# Side-chain swaps in a minibinder against a bacterial DUF2750 protein

Target, a bacterial DUF2750 domain-containing protein: MSGKEFNLEDDNEILKINSPKVSLEGPFTVVYKNLDERWAIVAINWDGEPRLGMRWFWANGGNPFSSGHPTWLVIPPSLSKGVLSSLPLDHSFATKVDDFLSEKLSGDSFR

Starting minibinder, 78 residues: SLEGVKIKVEKVDDDYMLGVAQDENGKVLIMLASDLKDPSKPEVAPLFVTEYSEEFEKALIKAMGVDPDDVKIKRPKQ

Here is the predicted structure of the unmutated complex.
């Protein structure tokens, strides 16, 4: 085996996961990544709505997949505040992500 | 439910569920993703654990409709 499928130290490896295009806009930023446990959370629009997306990168190239392409497990809005508040994020960044989820900021604000 | 802990389970799509155990303040204690593509071989992945409890983990697995005795729990480097 030639090595790890995703180099999680490089945010571009995470952000290139942008399928399916019919539903997903973004990812706009990496909200959090755990290098040791190999999972990540991103900010996306899903069917036009701001959401947190999650996936893991261990075991068979990780999950989820859609039509053979890596994709994101959309965190339901009812769970997103609890998830966000439980991450060890800088306060101003966490506020920006919360503003995105509340539609006060667009995904372009993360560029 | 366990005193002071709330369990929420939501279907994400046809093949995946997400379950969380939260304290009274909404802090996530355990988050599990379940992969149910093959119902004869259900798998769960603990993704976000701030305080491990076997009791909470089993309760969450049961709430997702999975028998804790028939599930494969997948952990990185475990």
């Amino acid at each position: 085996m030639s090595g790890k499928e995703f180099n999680l130290e490089d945010d571009n490896e995470i952000l290139k996961i942008n399928s399916p295009k019919v539903s997903l806009e973004g990812p706009f930023t990496v909200v959090y990544k755990n290098l040791d446990e190999r999972w990540a959370i991103v900010a996306i629009n899903w069917d036009g709505e701001p959401r947190l997306g999650m996936r893991w990168f261990w075991a068979n190239g990780g999950n989820p997949f859609s039509s053979g392409h890596p994709t994101w497990l959309v965190i339901p809005p009812s769970l997103s505040k609890g998830v966000l508040s439980s991450l060890p994020l800088d306060h101003s960044f966490a506020t920006k992500v919360d503003d995105f989820l509340s539609e006060k900021l667009s995904g372009d604000s993360f560029r | 439910s366990l005193e002071g802990v709330k369990i929420k389970v939501e279907k994400v799509d046809d093949d995946y569920m997400l379950g969380v155990a939260q304290d009274e303040n909404g802090k996530v204690l355990i988050m599990l993703a379940s992969d149910l593509k093959d119902p004869s071989k259900p798998e769960v992945a603990p993704l976000f654990v701030t305080e491990y409890s076997e009791e909470f983990e089993k309760a969450l697995i049961k709430a997702m409709g999975v028998d804790p005795d028939d599930v494969k729990i997948k952990r990185p480097k475990q």

In the starting model, four binder strands lay across a largely nonpolar site. Strands 1 and 2 covered target Pro64, Leu73, Ile75, Pro76 and Leu79. Strands 3 and 4 met target Trp39, Met54, Trp56 and Trp58, along with Val83, Ser86 and Leu87.

All structures and binding outcomes here were computed, and none came from an assay. Each mutant was made from the reference, the best design up to that point, and compared with it.

## L18K

The L18K mutant was predicted to bind far less tightly than the reference. Binder Leu18, on strand 2, had rested against target Leu73, Ile75 and Leu79, whereas the mutant could not be placed reliably. Burying a charge among these aliphatic side chains was probably too costly. Leucine was retained.

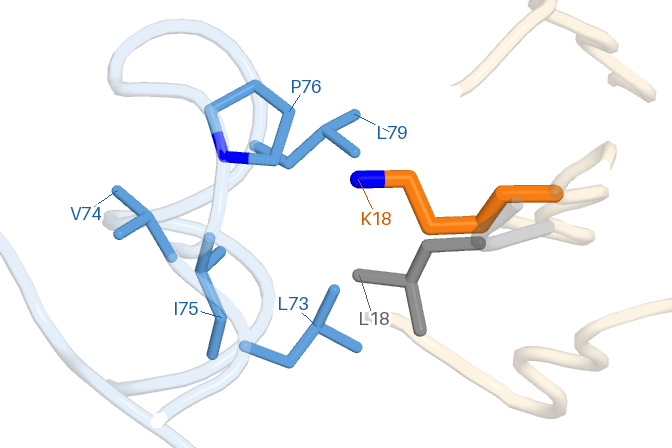
L18K with target Leu73, Ile75 and Leu79, showing the old side chain in gray, the new one in orange and target residues in blue. Each close-up shows one of several predicted models, with close polar atoms joined by dashes; the text goes by what most predictions agree on, which may be fewer bonds.

## A45H

Introducing A45H raised predicted binding. On strand 4, binder Ala45 had reached only target Trp58, while histidine touched both Trp56 and Trp58. The larger side chain plausibly covered aromatic surface that a methyl group left exposed. This mutant became the reference.

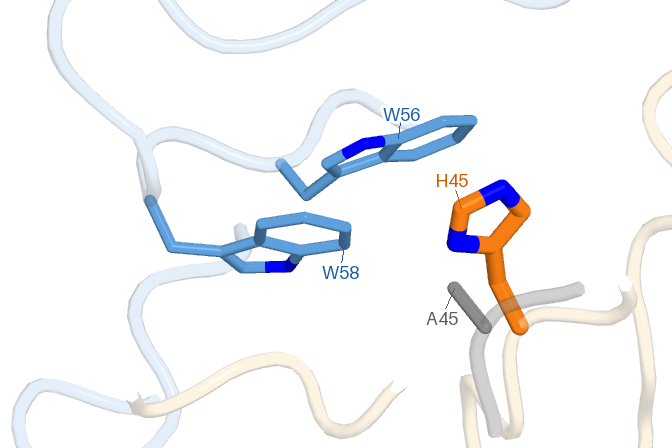
A45H beside target Trp56 and Trp58.

## H45E

For H45E, the computed verdict was impaired binding. Glutamate kept target Trp56 and hydrogen-bonded to target Asn63, but gave up Trp58. Binder Lys8 and Leu18 also left target Leu79, and binder Leu47 lost its backbone hydrogen bond to target Trp39. A carboxylate seemed a poor partner for the two indole rings, and histidine stayed.

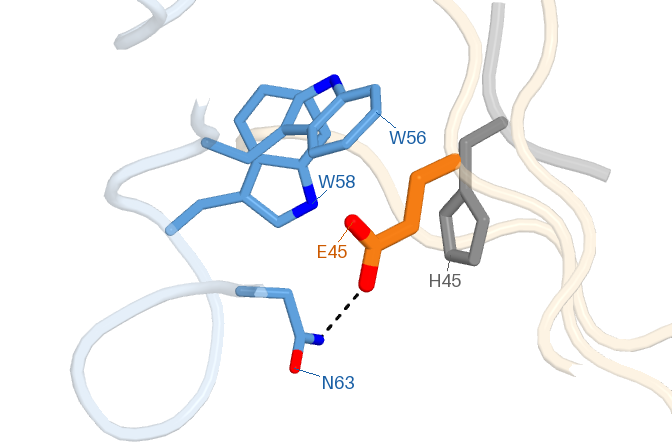
H45E with target Trp56, Trp58 and Asn63.

## V12F

Carrying V12F, the binder was predicted to attach far less firmly. Binder Val12, on strand 1, had sat against target Leu73 and Pro76. The mutant gave no dependable bound structure, so crowding by the phenyl ring was only a possible explanation. The swap was dropped.

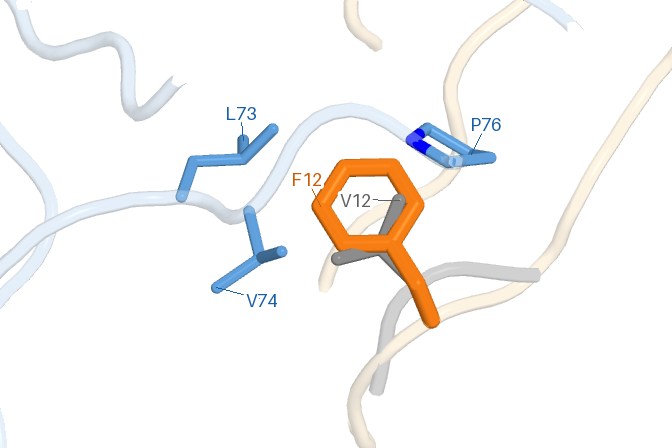
V12F near target Leu73, Val74 and Pro76.

## R75L

With R75L, modelled binding worsened. Binder Arg75, in a loop, had only grazed target Trp58, and leucine found no consistent partner. Its binder neighbours also lost contacts, Lys74 with target Trp58 and Pro76 with target Glu37. Arginine may have helped position the loop or complemented nearby negative charge, and it was kept.

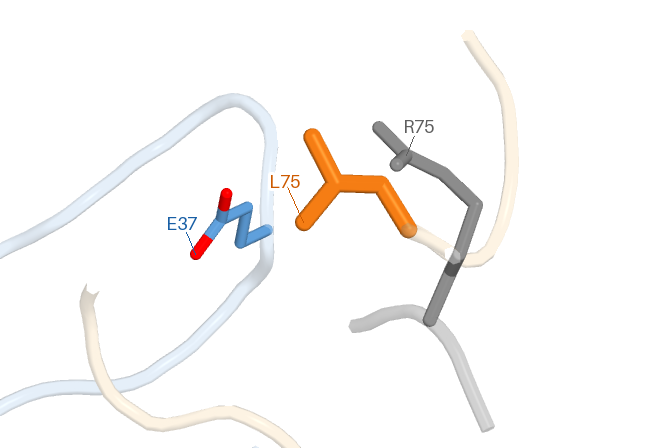
R75L near target Glu37, with the old binder laid onto the new pose.

## F48L

In the presence of F48L, predicted binding appeared enhanced. On strand 4, binder Phe48 had contacted target Trp39, Ser86 and Leu87. Leucine kept Trp39 and Leu87 and exchanged Ser86 for Val83, suggesting that a smaller aliphatic group fitted this nonpolar patch better. The swap joined A45H in the reference.

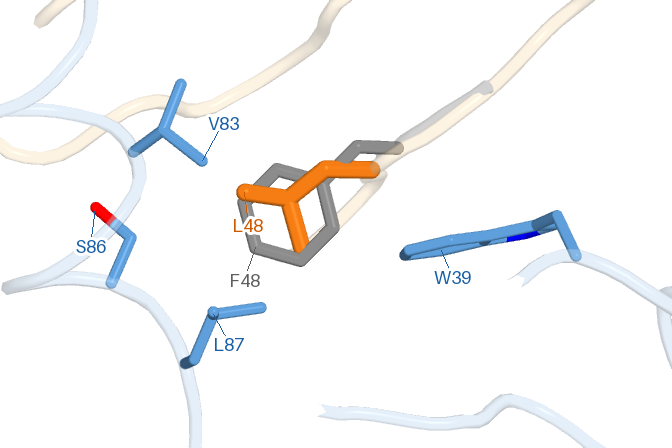
F48L among target Trp39, Val83, Ser86 and Leu87.

## Y16Q

The Y16Q mutant was predicted to bind less tightly than the reference. Binder Tyr16, on strand 2, had lain against target Trp56, Pro64 and Leu73. Glutamine merely brushed the latter two, and binder Leu48 lost target Leu87. A flexible amide apparently could not replace the broad ring, so tyrosine remained.

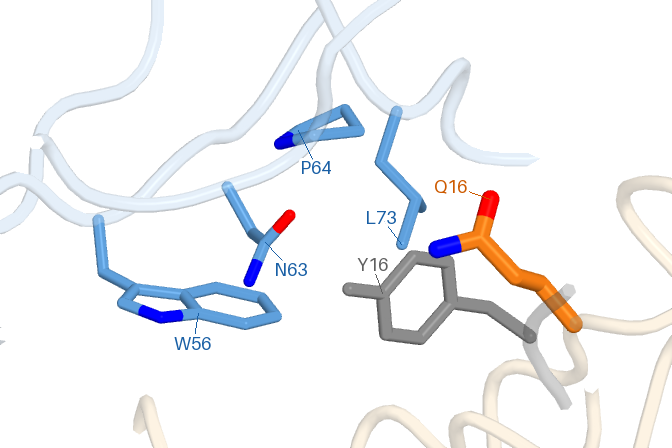
Y16Q with target Trp56, Asn63, Pro64 and Leu73.

## L47A

Introducing L47A greatly raised predicted binding. Binder Leu47, on strand 4, had pressed against target Met54 and Trp56. Alanine gave up Met54 but kept Trp56, and it both touched target Trp39 and formed a backbone hydrogen bond to it. Elsewhere, binder Asp35 gained a hydrogen bond to target Asn63, binder Leu18 traded target Leu73 for Pro76, and binder Val20 drew away from target Leu79.

Removing bulk probably let strand 4 settle more comfortably against the target's strands. The reference now carried A45H+L47A+F48L.

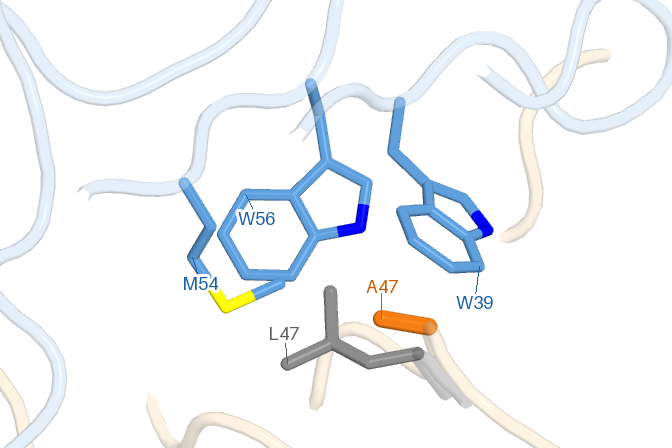
L47A beside target Trp39, Met54 and Trp56.

## P76L

For P76L, the computed verdict was essentially no change in binding. Like binder Pro76, leucine in this loop met target Glu37 and Trp58. It also reached target Arg38, while binder Leu48 picked up target Ser86. These extra contacts brought no evident benefit, and proline was kept.

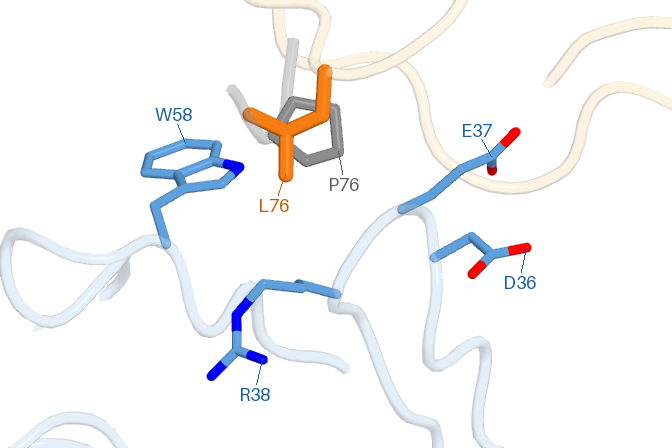
P76L with target Asp36, Glu37, Arg38 and Trp58.

## V20W

Carrying V20W, the binder was expected to attach far less firmly. Binder Val20, on strand 2, had only skimmed target Leu79, whereas tryptophan leaned on it. Binder Tyr16 gained target Asn63, and binder Leu18 regained target Leu73. However, binder Lys8 and Glu10 both lost target Leu79, and Glu10 lost its hydrogen bond to target Ser78. The indole probably displaced strand 1 from the target helix. Valine stayed.

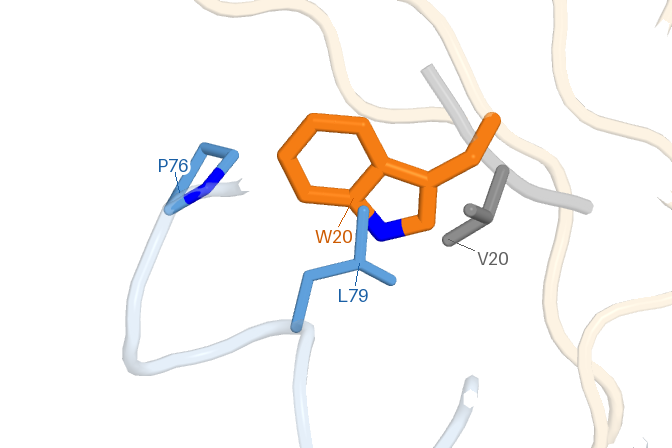
V20W near target Pro76 and Leu79.

## L48V

With L48V, modelled binding held about level. Binder Leu48 had touched target Trp39, Val83 and Leu87; valine instead met target Glu37 and made a backbone hydrogen bond to it. Binder Ala47 lost its hydrogen bond to target Trp39 and its contact with Trp56. Meanwhile, binder Val20, Met31 and Val49 gained target Leu79, Trp39 and Ser86, respectively. Gains and losses seemed to cancel, and the reference was unchanged.

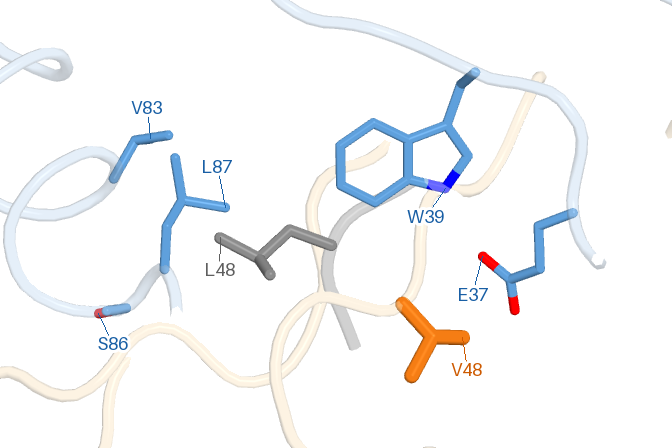
L48V with target Glu37, Trp39, Val83, Ser86 and Leu87.

## H45I

In the presence of H45I, predicted binding appeared largely unaffected. Isoleucine covered target Trp56 and Trp58 as histidine had, but missed Asn63, which also lost its hydrogen bond with binder Asp35. Binder Ala47 traded target Trp39 for Met54, and binder Val12 gained target Val74. Taken with the alanine and glutamate variants, this suggested that spanning both tryptophans mattered most here. Histidine was retained.

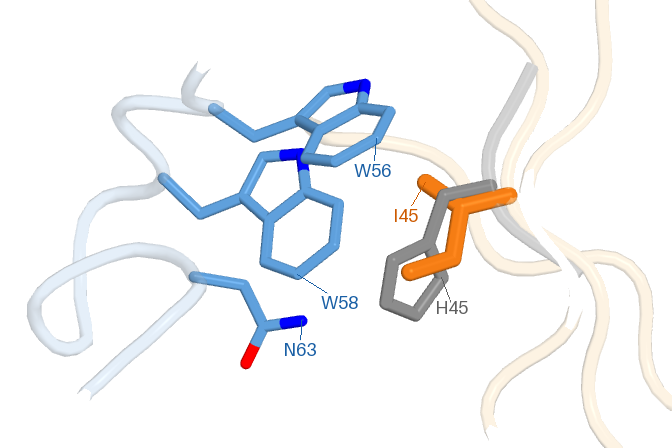
H45I beside target Trp56, Trp58 and Asn63.

## Q22R

The Q22R mutant was predicted to bind less tightly than the reference. Binder Gln22, on strand 2, had faintly touched target Gly82. Arginine made similarly light contact with target Ser78, Leu79 and Gly82, while binder Val28 lost its packing against Gly82. These small changes did not clearly explain the decline. Glutamine was kept.

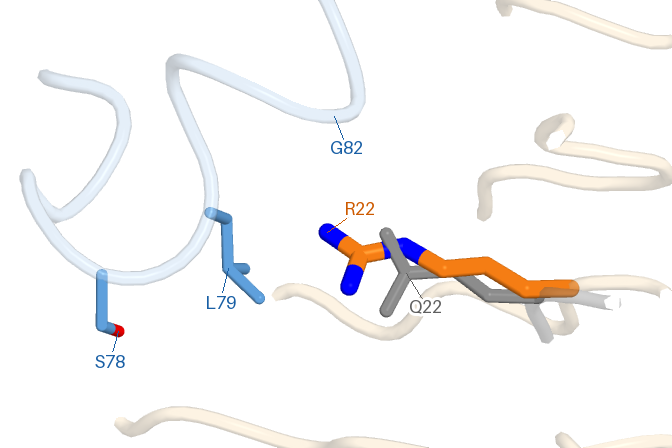
Q22R near target Ser78, Leu79 and Gly82.

## V12I

Introducing V12I left predicted binding about the same. Isoleucine met target Leu73 and Pro76 just as valine had. The position seemed to accept a slightly larger β-branched side chain, though it had not accepted phenylalanine. Valine remained in the reference.

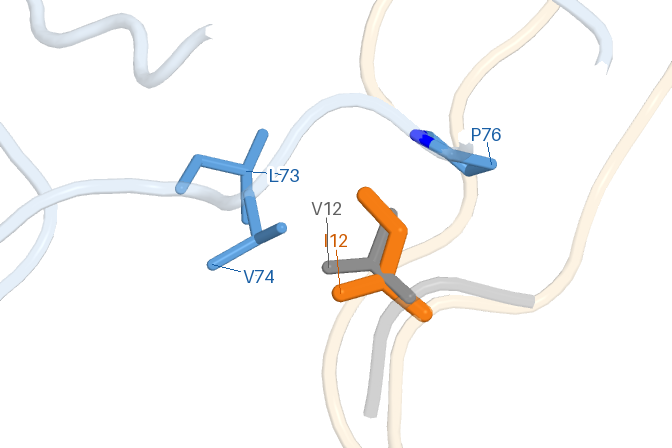
V12I with target Leu73, Val74 and Pro76.

## M31I

For M31I, the computed verdict was weaker binding. Both side chains at this strand 3 position contacted target Met54 and Val83. However, binder Ala47 lost its backbone hydrogen bond to target Trp39, and binder Leu48 lost target Trp39 and Leu87. Branching near the backbone may have disturbed strand 4 where flexible methionine did not. The swap was dropped.

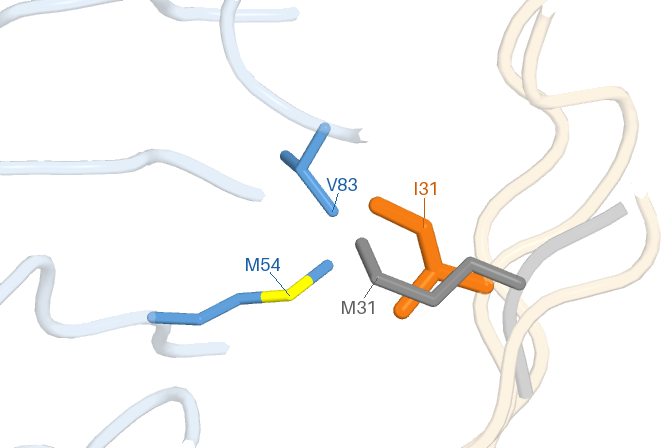
M31I beside target Met54 and Val83.

## Y16Q, repeated

Carrying Y16Q, this time on the reference that included L47A, the binder was again predicted to attach less firmly. Tyrosine had covered target Pro64 and Leu73, whereas glutamine only grazed Leu73. Binder Val20 gained target Leu79, but binder Asp35 and His45 lost target Asn63, and binder Ala47 lost its hydrogen bond to target Trp39. The decline in both backgrounds supported a packing role for the ring, which was retained.

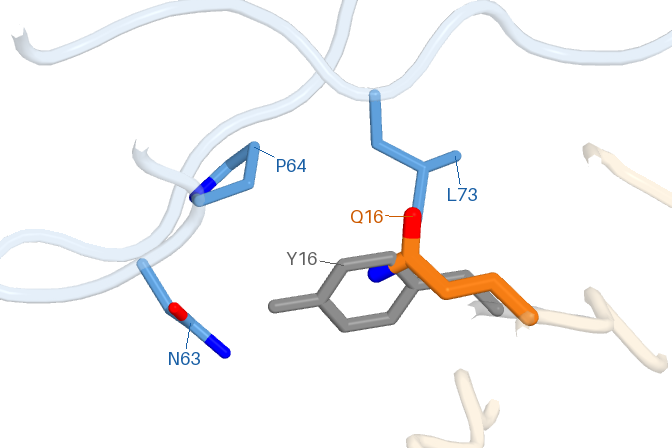
Y16Q with target Asn63, Pro64 and Leu73.

## Final design

The best design overall was A45H+L47A+F48L. It was predicted to bind far better than the starting minibinder, and its interface was modelled with confidence.

Final sequence: SLEGVKIKVEKVDDDYMLGVAQDENGKVLIMLASDLKDPSKPEVHPALVTEYSEEFEKALIKAMGVDPDDVKIKRPKQ

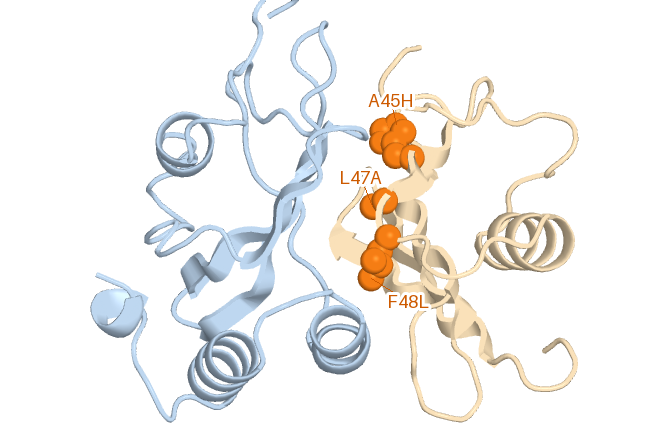
The whole final complex, with the target in pale blue, the binder in pale orange and side chains that differ from the start as orange spheres.

## What the target wanted from a binder

The predictions favored closely fitted side chains on binder strand 4. Position 45 did best with histidine or isoleucine spanning target Trp56 and Trp58. Position 47 preferred a small alanine, modelled with its backbone bonded to target Trp39. At position 48, leucine beside target Trp39, Val83 and Leu87 outperformed phenylalanine, and valine did about as well through different contacts.

Elsewhere on the binder, they favored valine or isoleucine at 12, the tyrosine ring at 16 and nonpolar leucine at 18, facing the target surface around Pro64, Leu73 and Leu79. Compact Val20, Gln22, unbranched Met31 and Arg75 each did better than the one alternative tried.

The changes to avoid were lysine at 18, glutamate at 45, bulky aromatics at 12 or 20, glutamine at 16, arginine at 22, isoleucine at 31 and leucine at 75. Extra contact at a swapped residue did not ensure better predicted binding, particularly when other binder residues lost their hold on the target.